Nanobody substitutions against an iron-only hydrogenase system regulator

The target is the iron-only hydrogenase system regulator from Thermotoga.

Target sequence: MEGKILTPGEGIDGSIPPLPVSGEGDFVLEKRFYILTIVVEDRERAYRHVNELLHNFSEDILLRVGYPVREENMAIIFLVLKTDNDTIGALSGKLGQISGVRVKTVPLKR

Starting nanobody, numbered sequentially along its chain: EVQLVESGGGLVQAGGSLRLSCAASGFTSEIYGMTWYRQAPGKEREWVAAIYPSGRTEYADSVKGRFTISRDNSKNTVYLQMNSLKPEDTAVYYCNVLGESDSGELPHYWGQGTQVTVSS

Predicted complex (target, then binder):
């Protein structure tokens, strides 16, 4: 989904700019659908860290499904996101640093 | 194929500076992020700094103000300027690239690392 630039002021005479744009630097980055698969092998500590990280991206996450595999001491997390390139880079990159976590990212609809 | 080559590591005294380089080659599609990580012996890998497609940068609190990440898109090279180095910055520094593969996946690519040693 494309975002929008702020609507410029209109019908303006005189000294104010005709195109005020709130959120300067508010260029709309193209959003795409992504699937993330996350395997957490150190469930007690790593899972908490993963959850805290995912909370910071909650507005971009459309679907989250978790499956605990207690007999393997691991958990599987499946995500669908609609977000921009910067955001997916940040999320995937920060997930990749967590010990005991493996992440795979797949863009959809190229 | 895809290769990441780090360079610029070495031995430096506390308070000194180093500039790391990571040259990325073999990418045919979009790069979603270039990140520096570091790992000291016996410790977990630590995320250090990243630069994203828009040019936005992000830093770990432990290096903010001392390290600067930058890139030269014409060369697919990312740099880490490290100033005011401390002994606790001693680690192997790894370059990571999140880039789209030919299969349409977005894997992480890792370099072999470059050693940074800061003596007091």
């Amino acid at each position: 989904m494309e975002g929008k630039i702020l609507t410029p002021g209109e019908g303006i005479d005189g000294s104010i700019p005709p195109l005020p744009v709130s959120g300067e630097g508010d260029f709309v980055l193209e959003k795409r659908f992504y699937i993330l698969t996350i395997v957490v092998e150190d469930r007690e500590r790593a899972y908490r860290h993963v959850n805290e990280l995912l909370h910071n991206f909650s507005e971009d996450i459309l679907l989250r499904v978790g499956y605990p595999v207690r007999e393997e001491n691991m958990a599987i997390i499946f995500l669908v996101l609609k977000t921009d390139n910067d955001t997916i880079g940040a999320l995937s990159g920060k997930l990749g640093q967590i010990s005991g976590v493996r992440v795979k990212t797949v863009p959809l609809k190229r | 194929e895809v290769q990441l080559v780090e360079s610029g590591g070495g031995l430096v005294q506390a308070g000194g500076s180093l500039r790391l380089s990571c040259a990325a080659s073999g990418f045919t599609s979009e790069i979603y992020g270039m990140t520096w990580y570091r790992q000291a012996p016996g410790k977990e890998r630590e995320w250090v700094a990243a630069i994203y497609p828009s040019g936005r940068t992000e830093y770990a609190d432990s290096v903010k103000g001392r390290f600067t990440i930058s890139r030269d898109n014409s060369k697919n090279t990312v740099y880490l300027q490290m100033n005011s180095l401390k002994p606790e910055d001693t680690a192997v520094y790894y370059c990571n690239v999140l880039g789209e593969s030919d299969s349409g996946e977005l894997p992480h690519y890792w370099g072999q690392g470059t050693q940074v040693t800061v003596s007091s």

Every structure and outcome here is computed, and none has experimental confirmation.

1. The binder with Leu106Ser is predicted to underperform the parent sequence, meaning the best design so far, which changes only when a design improves on it. In CDR3, Leu106 rests against target Thr105 and Pro107 and forms a backbone hydrogen bond with Thr105. Serine bonds instead to the backbone of target Val103 and Thr105, the pose shifts, and binder Tyr32 loses its hydrogen bond to target Arg32. Polar contacts seem a poor exchange for leucine's nonpolar fit.

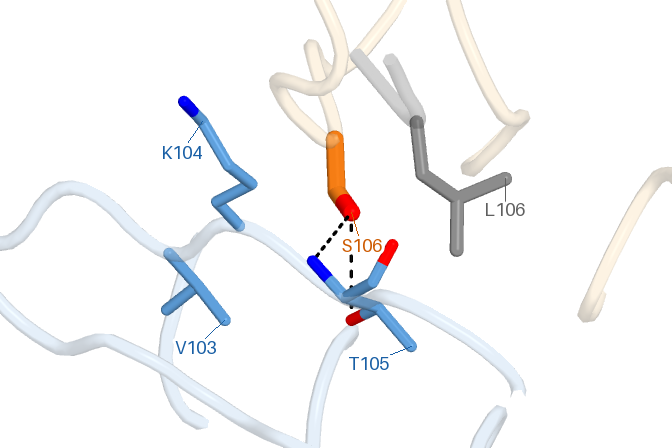
Leu106Ser, with the old side chain gray, the new one orange, and target Val103, Lys104 and Thr105 blue. These views use one predicted model apiece and draw its polar contacts as dashes; the text counts only contacts that most of the models share.

2. Ser54Asn leaves the nanobody a far weaker binder in the prediction. Ser54, in CDR2, hydrogen-bonds to target Asp86 through both its backbone and its hydroxyl. The variant cannot be placed with confidence, but the small serine plausibly meets this carboxylate at a distance that a longer side chain cannot match.

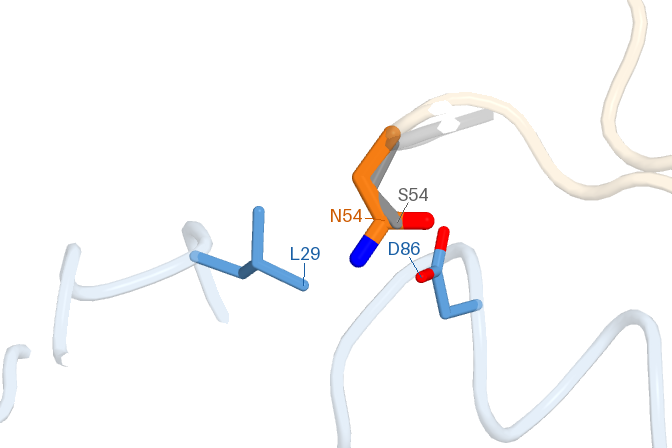
Ser54Asn laid onto the parent's pose, beside target Leu29 and Asp86.

3. Leu98Ile is expected to raise affinity for the target. This CDR3 residue keeps its contact with target Gly89 and adds Ser92, while binder Leu106 gains contact with target Tyr34. Branching closer to the backbone may fit the helix surface better. Ile98 joins the parent sequence.

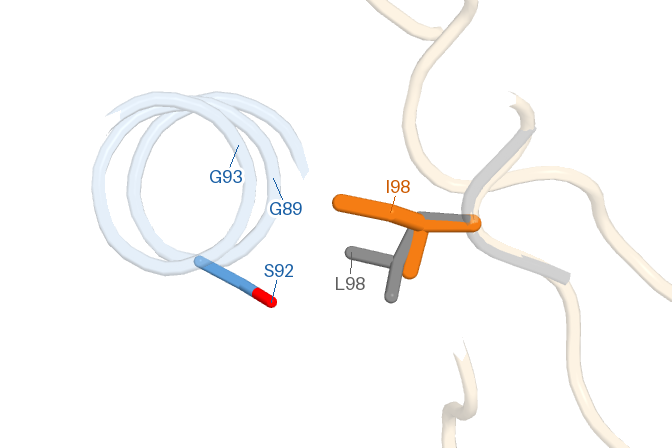
Leu98Ile with target Gly89, Ser92 and Gly93.

4. Ser29Val is computed to be strongly unfavorable for binding. Ser29, in CDR1, has no stable contact with the target, and the variant has no reliable pose, so contacts do not explain the loss.

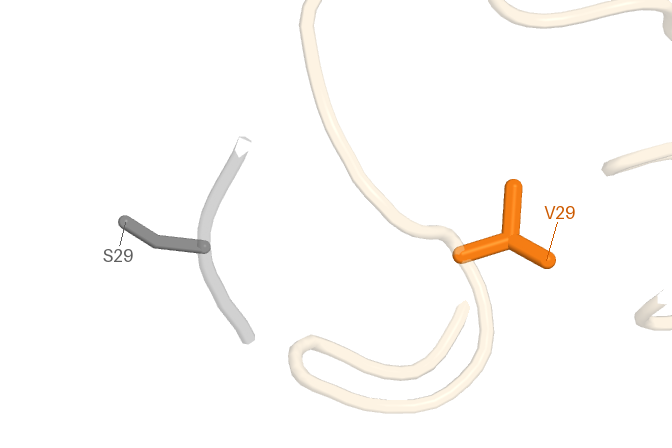
Ser29Val laid onto the parent's pose, with no target residue close enough to draw.

5. For Gly33Thr, the predicted binding outlook is neutral. Threonine gives this CDR1 position a contact with target Gly89 that glycine lacks, but the pose shifts and binder Ile98 loses its own contact there. The two changes may cancel, and the parent sequence keeps glycine.

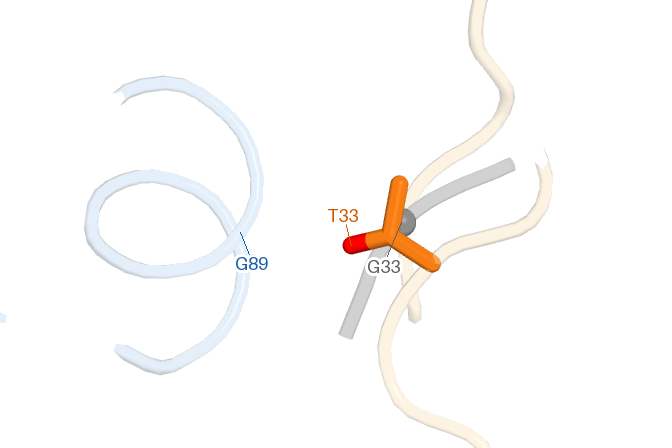
Gly33Thr with target Gly89.

6. With Glu105Tyr, the modelled binder appears to hold the target less tightly. This CDR3 glutamate only grazes target Thr105 and Val106, and tyrosine merely extends that light touch to Pro107. In the shifted pose, binder Arg45 loses its hydrogen bond to the target Gly96 backbone, and binder Trp47 and Leu106 part from target Gln97 and Tyr34, respectively. The ring apparently gains too little to repay these losses.

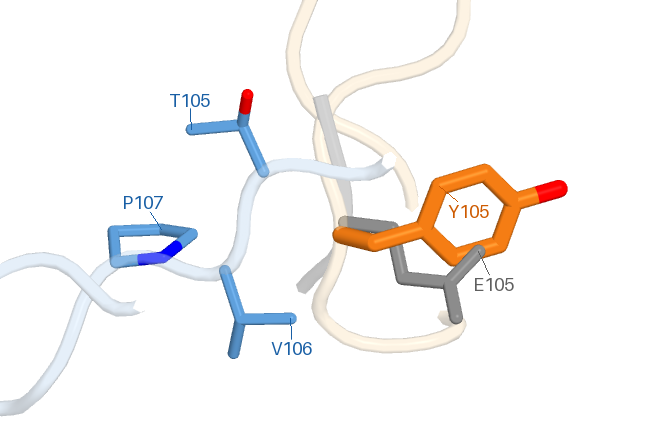
Glu105Tyr with target Thr105, Val106 and Pro107.

7. The Leu106Phe design is predicted to underperform the parent sequence by a wide margin. Leucine lies against target Tyr34, Thr105 and Pro107, whereas phenylalanine holds no lasting contact, even through its backbone. The binder moves, and its His108 loses a hydrogen bond to target Ser92. The site seems to select for shape as well as hydrophobicity.

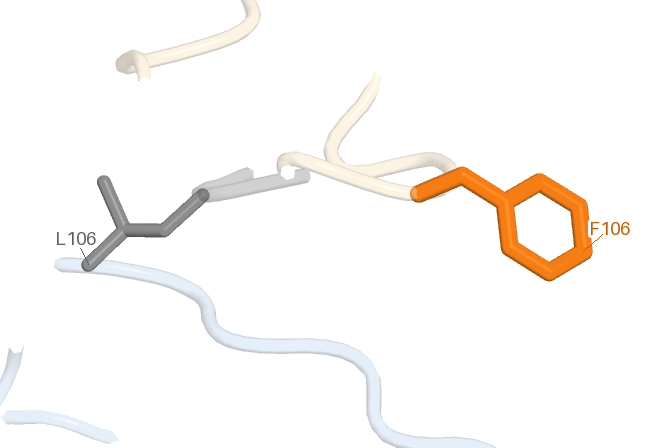
Leu106Phe, with no target residue near enough to show.

8. Tyr32Gln leaves a much weaker predicted binder. Tyr32, in CDR1, hydrogen-bonds to target Arg32 and nestles against Tyr34, Asn85 and Ile88. Glutamine only brushes Asn85, and binder Ile98 leaves target Ser92 as the pose shifts. In this parent, a flexible amide probably cannot replace the ring's broad surface.

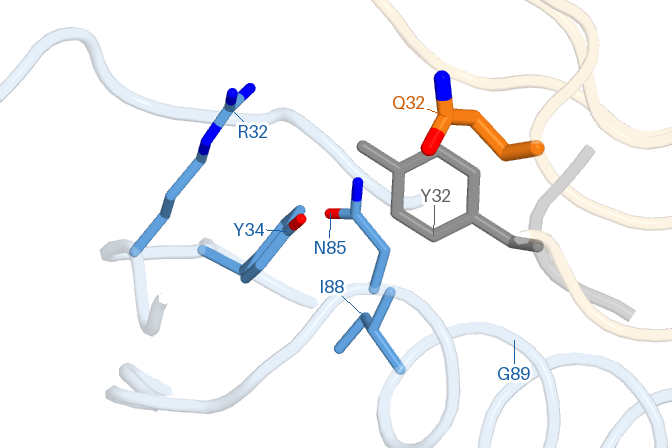
Tyr32Gln with target Arg32, Tyr34, Asn85 and Ile88.

9. Ser54Arg is expected to lower affinity. Arginine touches target Leu29 and Asp86 and keeps the backbone bond to Asp86, but no salt bridge replaces the hydroxyl's bond. The pose shifts, and although binder Glu30 gains packing against target Asn85, framework Tyr37, Glu44 and Arg45 lose their polar links to target Gly93, Arg45 and Gly96, respectively. Small size again seems to matter at this position.

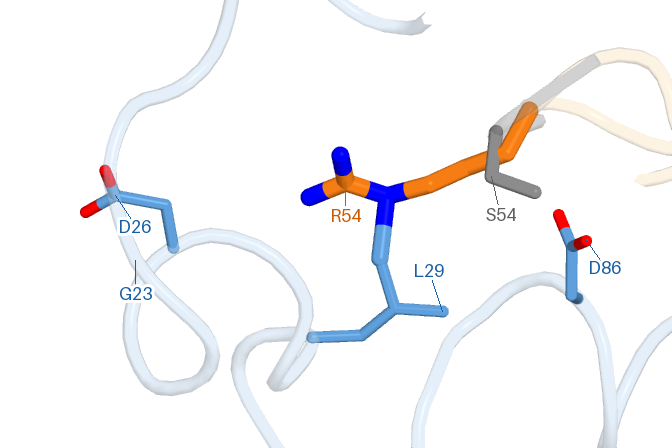
Ser54Arg with target Gly23, Asp26, Leu29 and Asp86.

10. Gly99Ala is predicted to be favorable for binding. Neither residue at this CDR3 position makes a stable target contact, so the interface offers no explanation. Alanine restricts the backbone more than glycine and may steady the loop. Ala99 is carried forward.

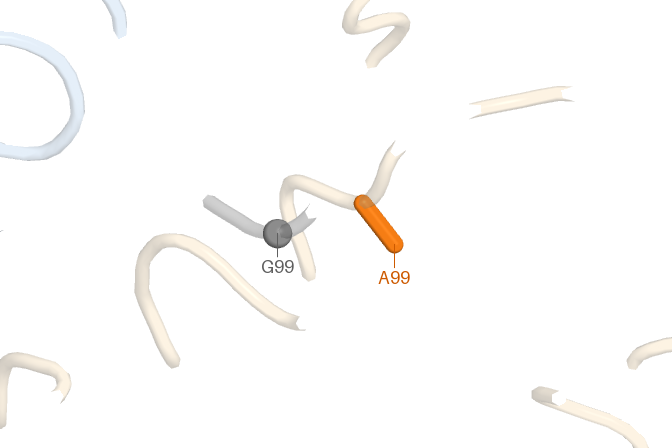
Gly99Ala, with no target residue close enough to draw.

11. For Ser29Val in the Ala99 parent sequence, the computed binding outlook is strongly negative. As before, serine has no steady contact to lose and the variant has no reliable pose, leaving the cause unclear.

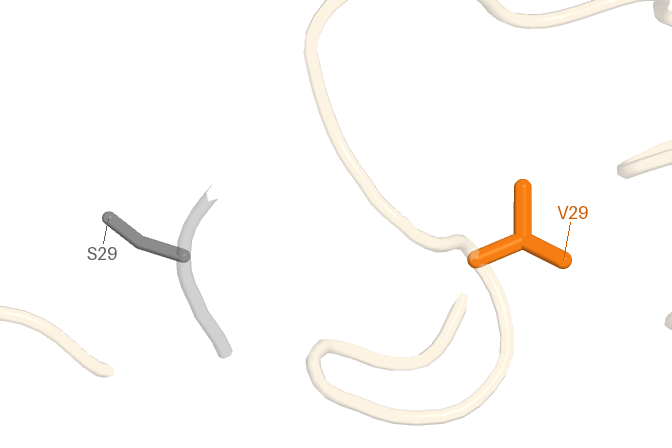
Ser29Val overlaid on the parent's pose, with no target residue near enough to show.

12. With Pro53Asn and His108Thr together, the modelled binder appears to bind far less tightly. In CDR2, asparagine keeps proline's contact with target Asn85 and trades packing against Asp86 for a backbone hydrogen bond. In CDR3, threonine loses histidine's hydrogen bonds to target Ser92. The shifted pose gains a salt bridge from binder Glu100 to target Arg32, but binder Trp47, Tyr52 and Leu106 all give up contacts. The cost cannot be assigned to either substitution alone.

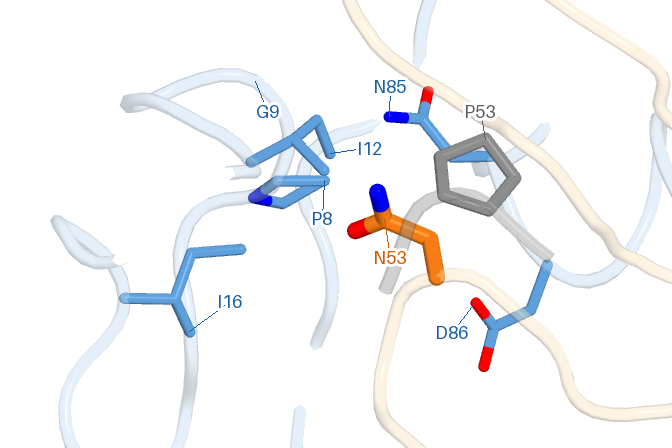
Pro53Asn with nearby target residues, including Asn85 and Asp86.

13. The Tyr52Asn design is predicted to fall far short of the parent sequence. This CDR2 tyrosine covers target Asp86, Gly89 and Ala90, while asparagine, in a shifted pose, reaches only Asp86. Its new hydrogen bond there seems unable to replace a ring lying across the small residues of the helix.

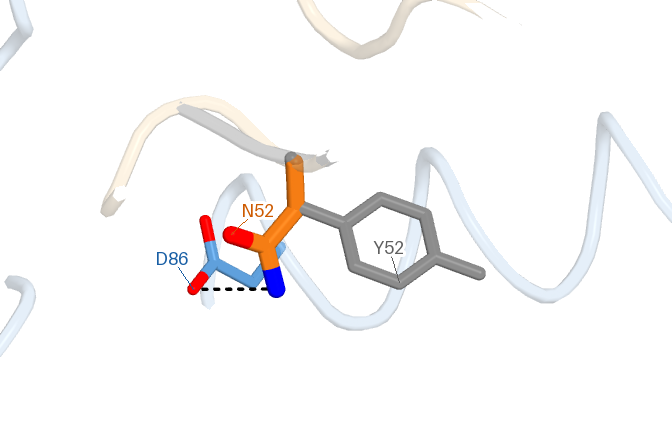
Tyr52Asn with target Asp86.

14. Leu106Phe in the Ala99 parent sequence leaves a far weaker predicted binder. This time phenylalanine retains the backbone bond to target Thr105 and the packing against Thr105 and Pro107, but misses Tyr34. The pose shifts, binder Glu30 loses its bond to target Asn85, and binder Tyr32 leaves target Tyr34 and Ile88. The larger ring may displace CDR1.

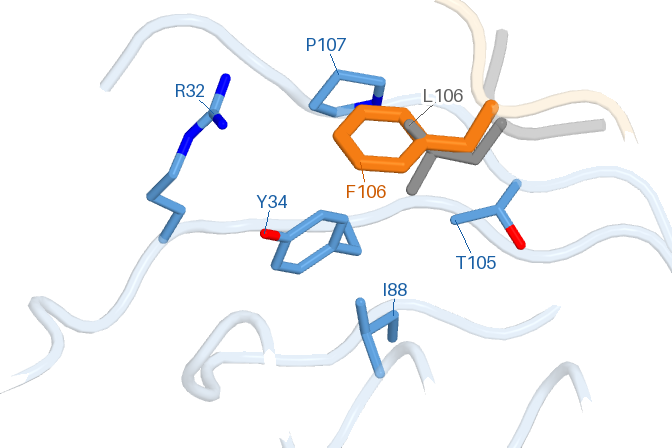
Leu106Phe with target Arg32, Tyr34, Ile88, Thr105 and Pro107.

15. Ser29Val and Gly33Thr together are expected to raise affinity. Val29, like serine, makes no stable contact, while Thr33 gains one with target Gly89. The pose shifts so that binder Trp47 meets target Gly93, while binder Glu30 releases target Asn85 and binder Tyr32 releases target Arg32 and Tyr34. Valine alone is strongly unfavorable and threonine alone is neutral in an earlier parent, so the gain seems to depend on the combination, perhaps through a rearranged CDR1. Both enter the parent sequence.

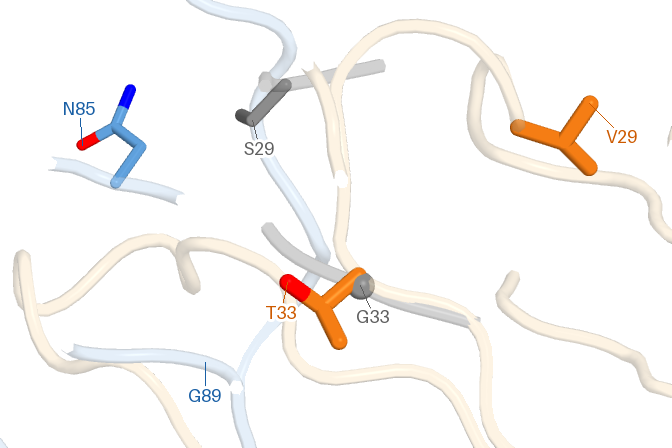
Ser29Val and Gly33Thr with target Asn85 and Gly89.

16. Leu106Phe in this parent sequence is computed to be strongly unfavorable for binding. Leucine still contacts target Tyr34, Thr105 and Pro107, whereas the variant cannot be confidently placed. The preference for leucine seems to survive the changes in CDR1.

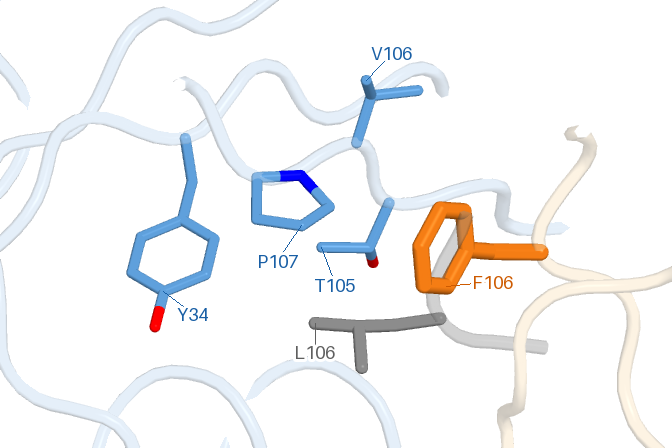
Leu106Phe with target Tyr34, Thr105, Val106 and Pro107.

17. For Thr33Met, the predicted binding outlook is strongly negative. Threonine sits against target Gly89, and methionine yields no dependable pose. Because glycine lets the helix approach closely, there may be room for only a short side chain.

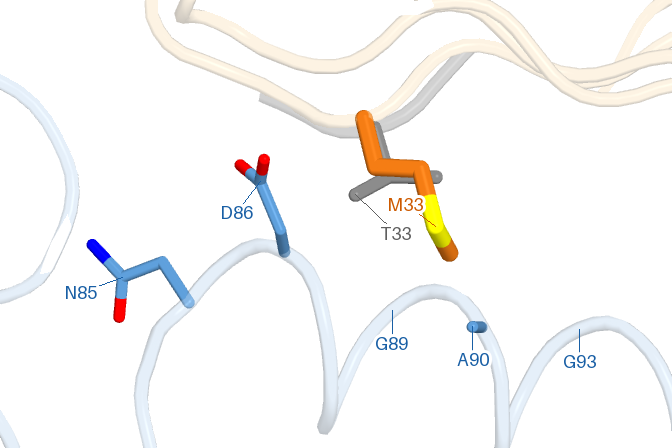
Thr33Met laid onto the parent's pose, beside target Gly89 and its neighbors.

18. With Val97Leu, the modelled binder appears to bind much less tightly. Val97, at the base of CDR3, has no stable target contact, and leucine only skims target Ile5. Binder Trp47 loses target Gly93 and binder Ile98 loses target Gly89, which suggests that the added bulk disturbs the interface indirectly.

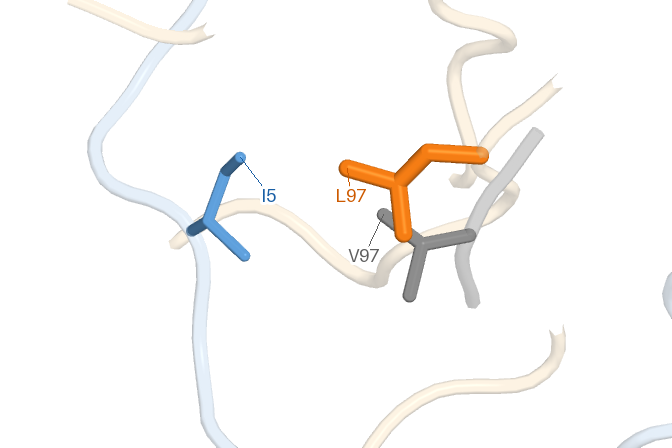
Val97Leu with target Ile5.

19. The Tyr32Asn design is predicted to perform like the parent sequence, and it is not carried forward. The pose shifts, but neither residue holds a steady target contact. The contrast with Tyr32Gln suggests that the ring matters only while it engages the target, which it no longer does after design 15.

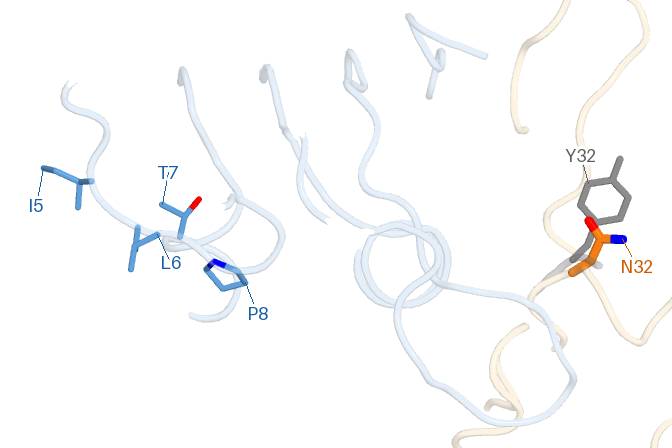
Tyr32Asn with target Ile5, Leu6, Thr7 and Pro8.

Design 15 is the best overall. It carries Ser29Val, Gly33Thr, Leu98Ile and Gly99Ala, has a confidently modelled interface, and is predicted to bind far better than the starting nanobody.

Final sequence: EVQLVESGGGLVQAGGSLRLSCAASGFTVEIYTMTWYRQAPGKEREWVAAIYPSGRTEYADSVKGRFTISRDNSKNTVYLQMNSLKPEDTAVYYCNVIAESDSGELPHYWGQGTQVTVSS

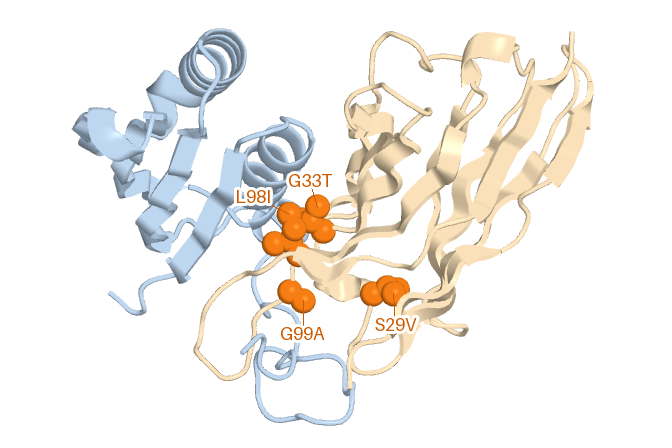
The final complex, with the target pale blue, the binder pale orange, and side chains that differ from the start as orange spheres.

The predictions favor a binder that fits closely along the target helix from Asp86 to Gln97. Compact, branched Thr33 and Ile98 meet target Gly89, while aromatic Tyr52, Trp47 and Tyr37 cover the helix on either side. Polar contacts surround this packing: binder Ser54 and Arg56 hold target Asp86, binder His108 bonds to target Ser92, and binder Glu58 and Glu44 pair with target Lys94 and Arg45. Of these polar residues, only Ser54 is tested alone. On the target strands, binder Leu106 combines a backbone hydrogen bond with an aliphatic fit against Tyr34, Thr105 and Pro107. Away from direct contact, the predictions favor binder Ala99 and Val97, and accept Val29 only alongside Thr33. They disfavor added bulk at binder positions 54, 97 and 106, a long side chain at 33, and smaller polar replacements for Tyr52, Leu106 or a Tyr32 that still touches the target.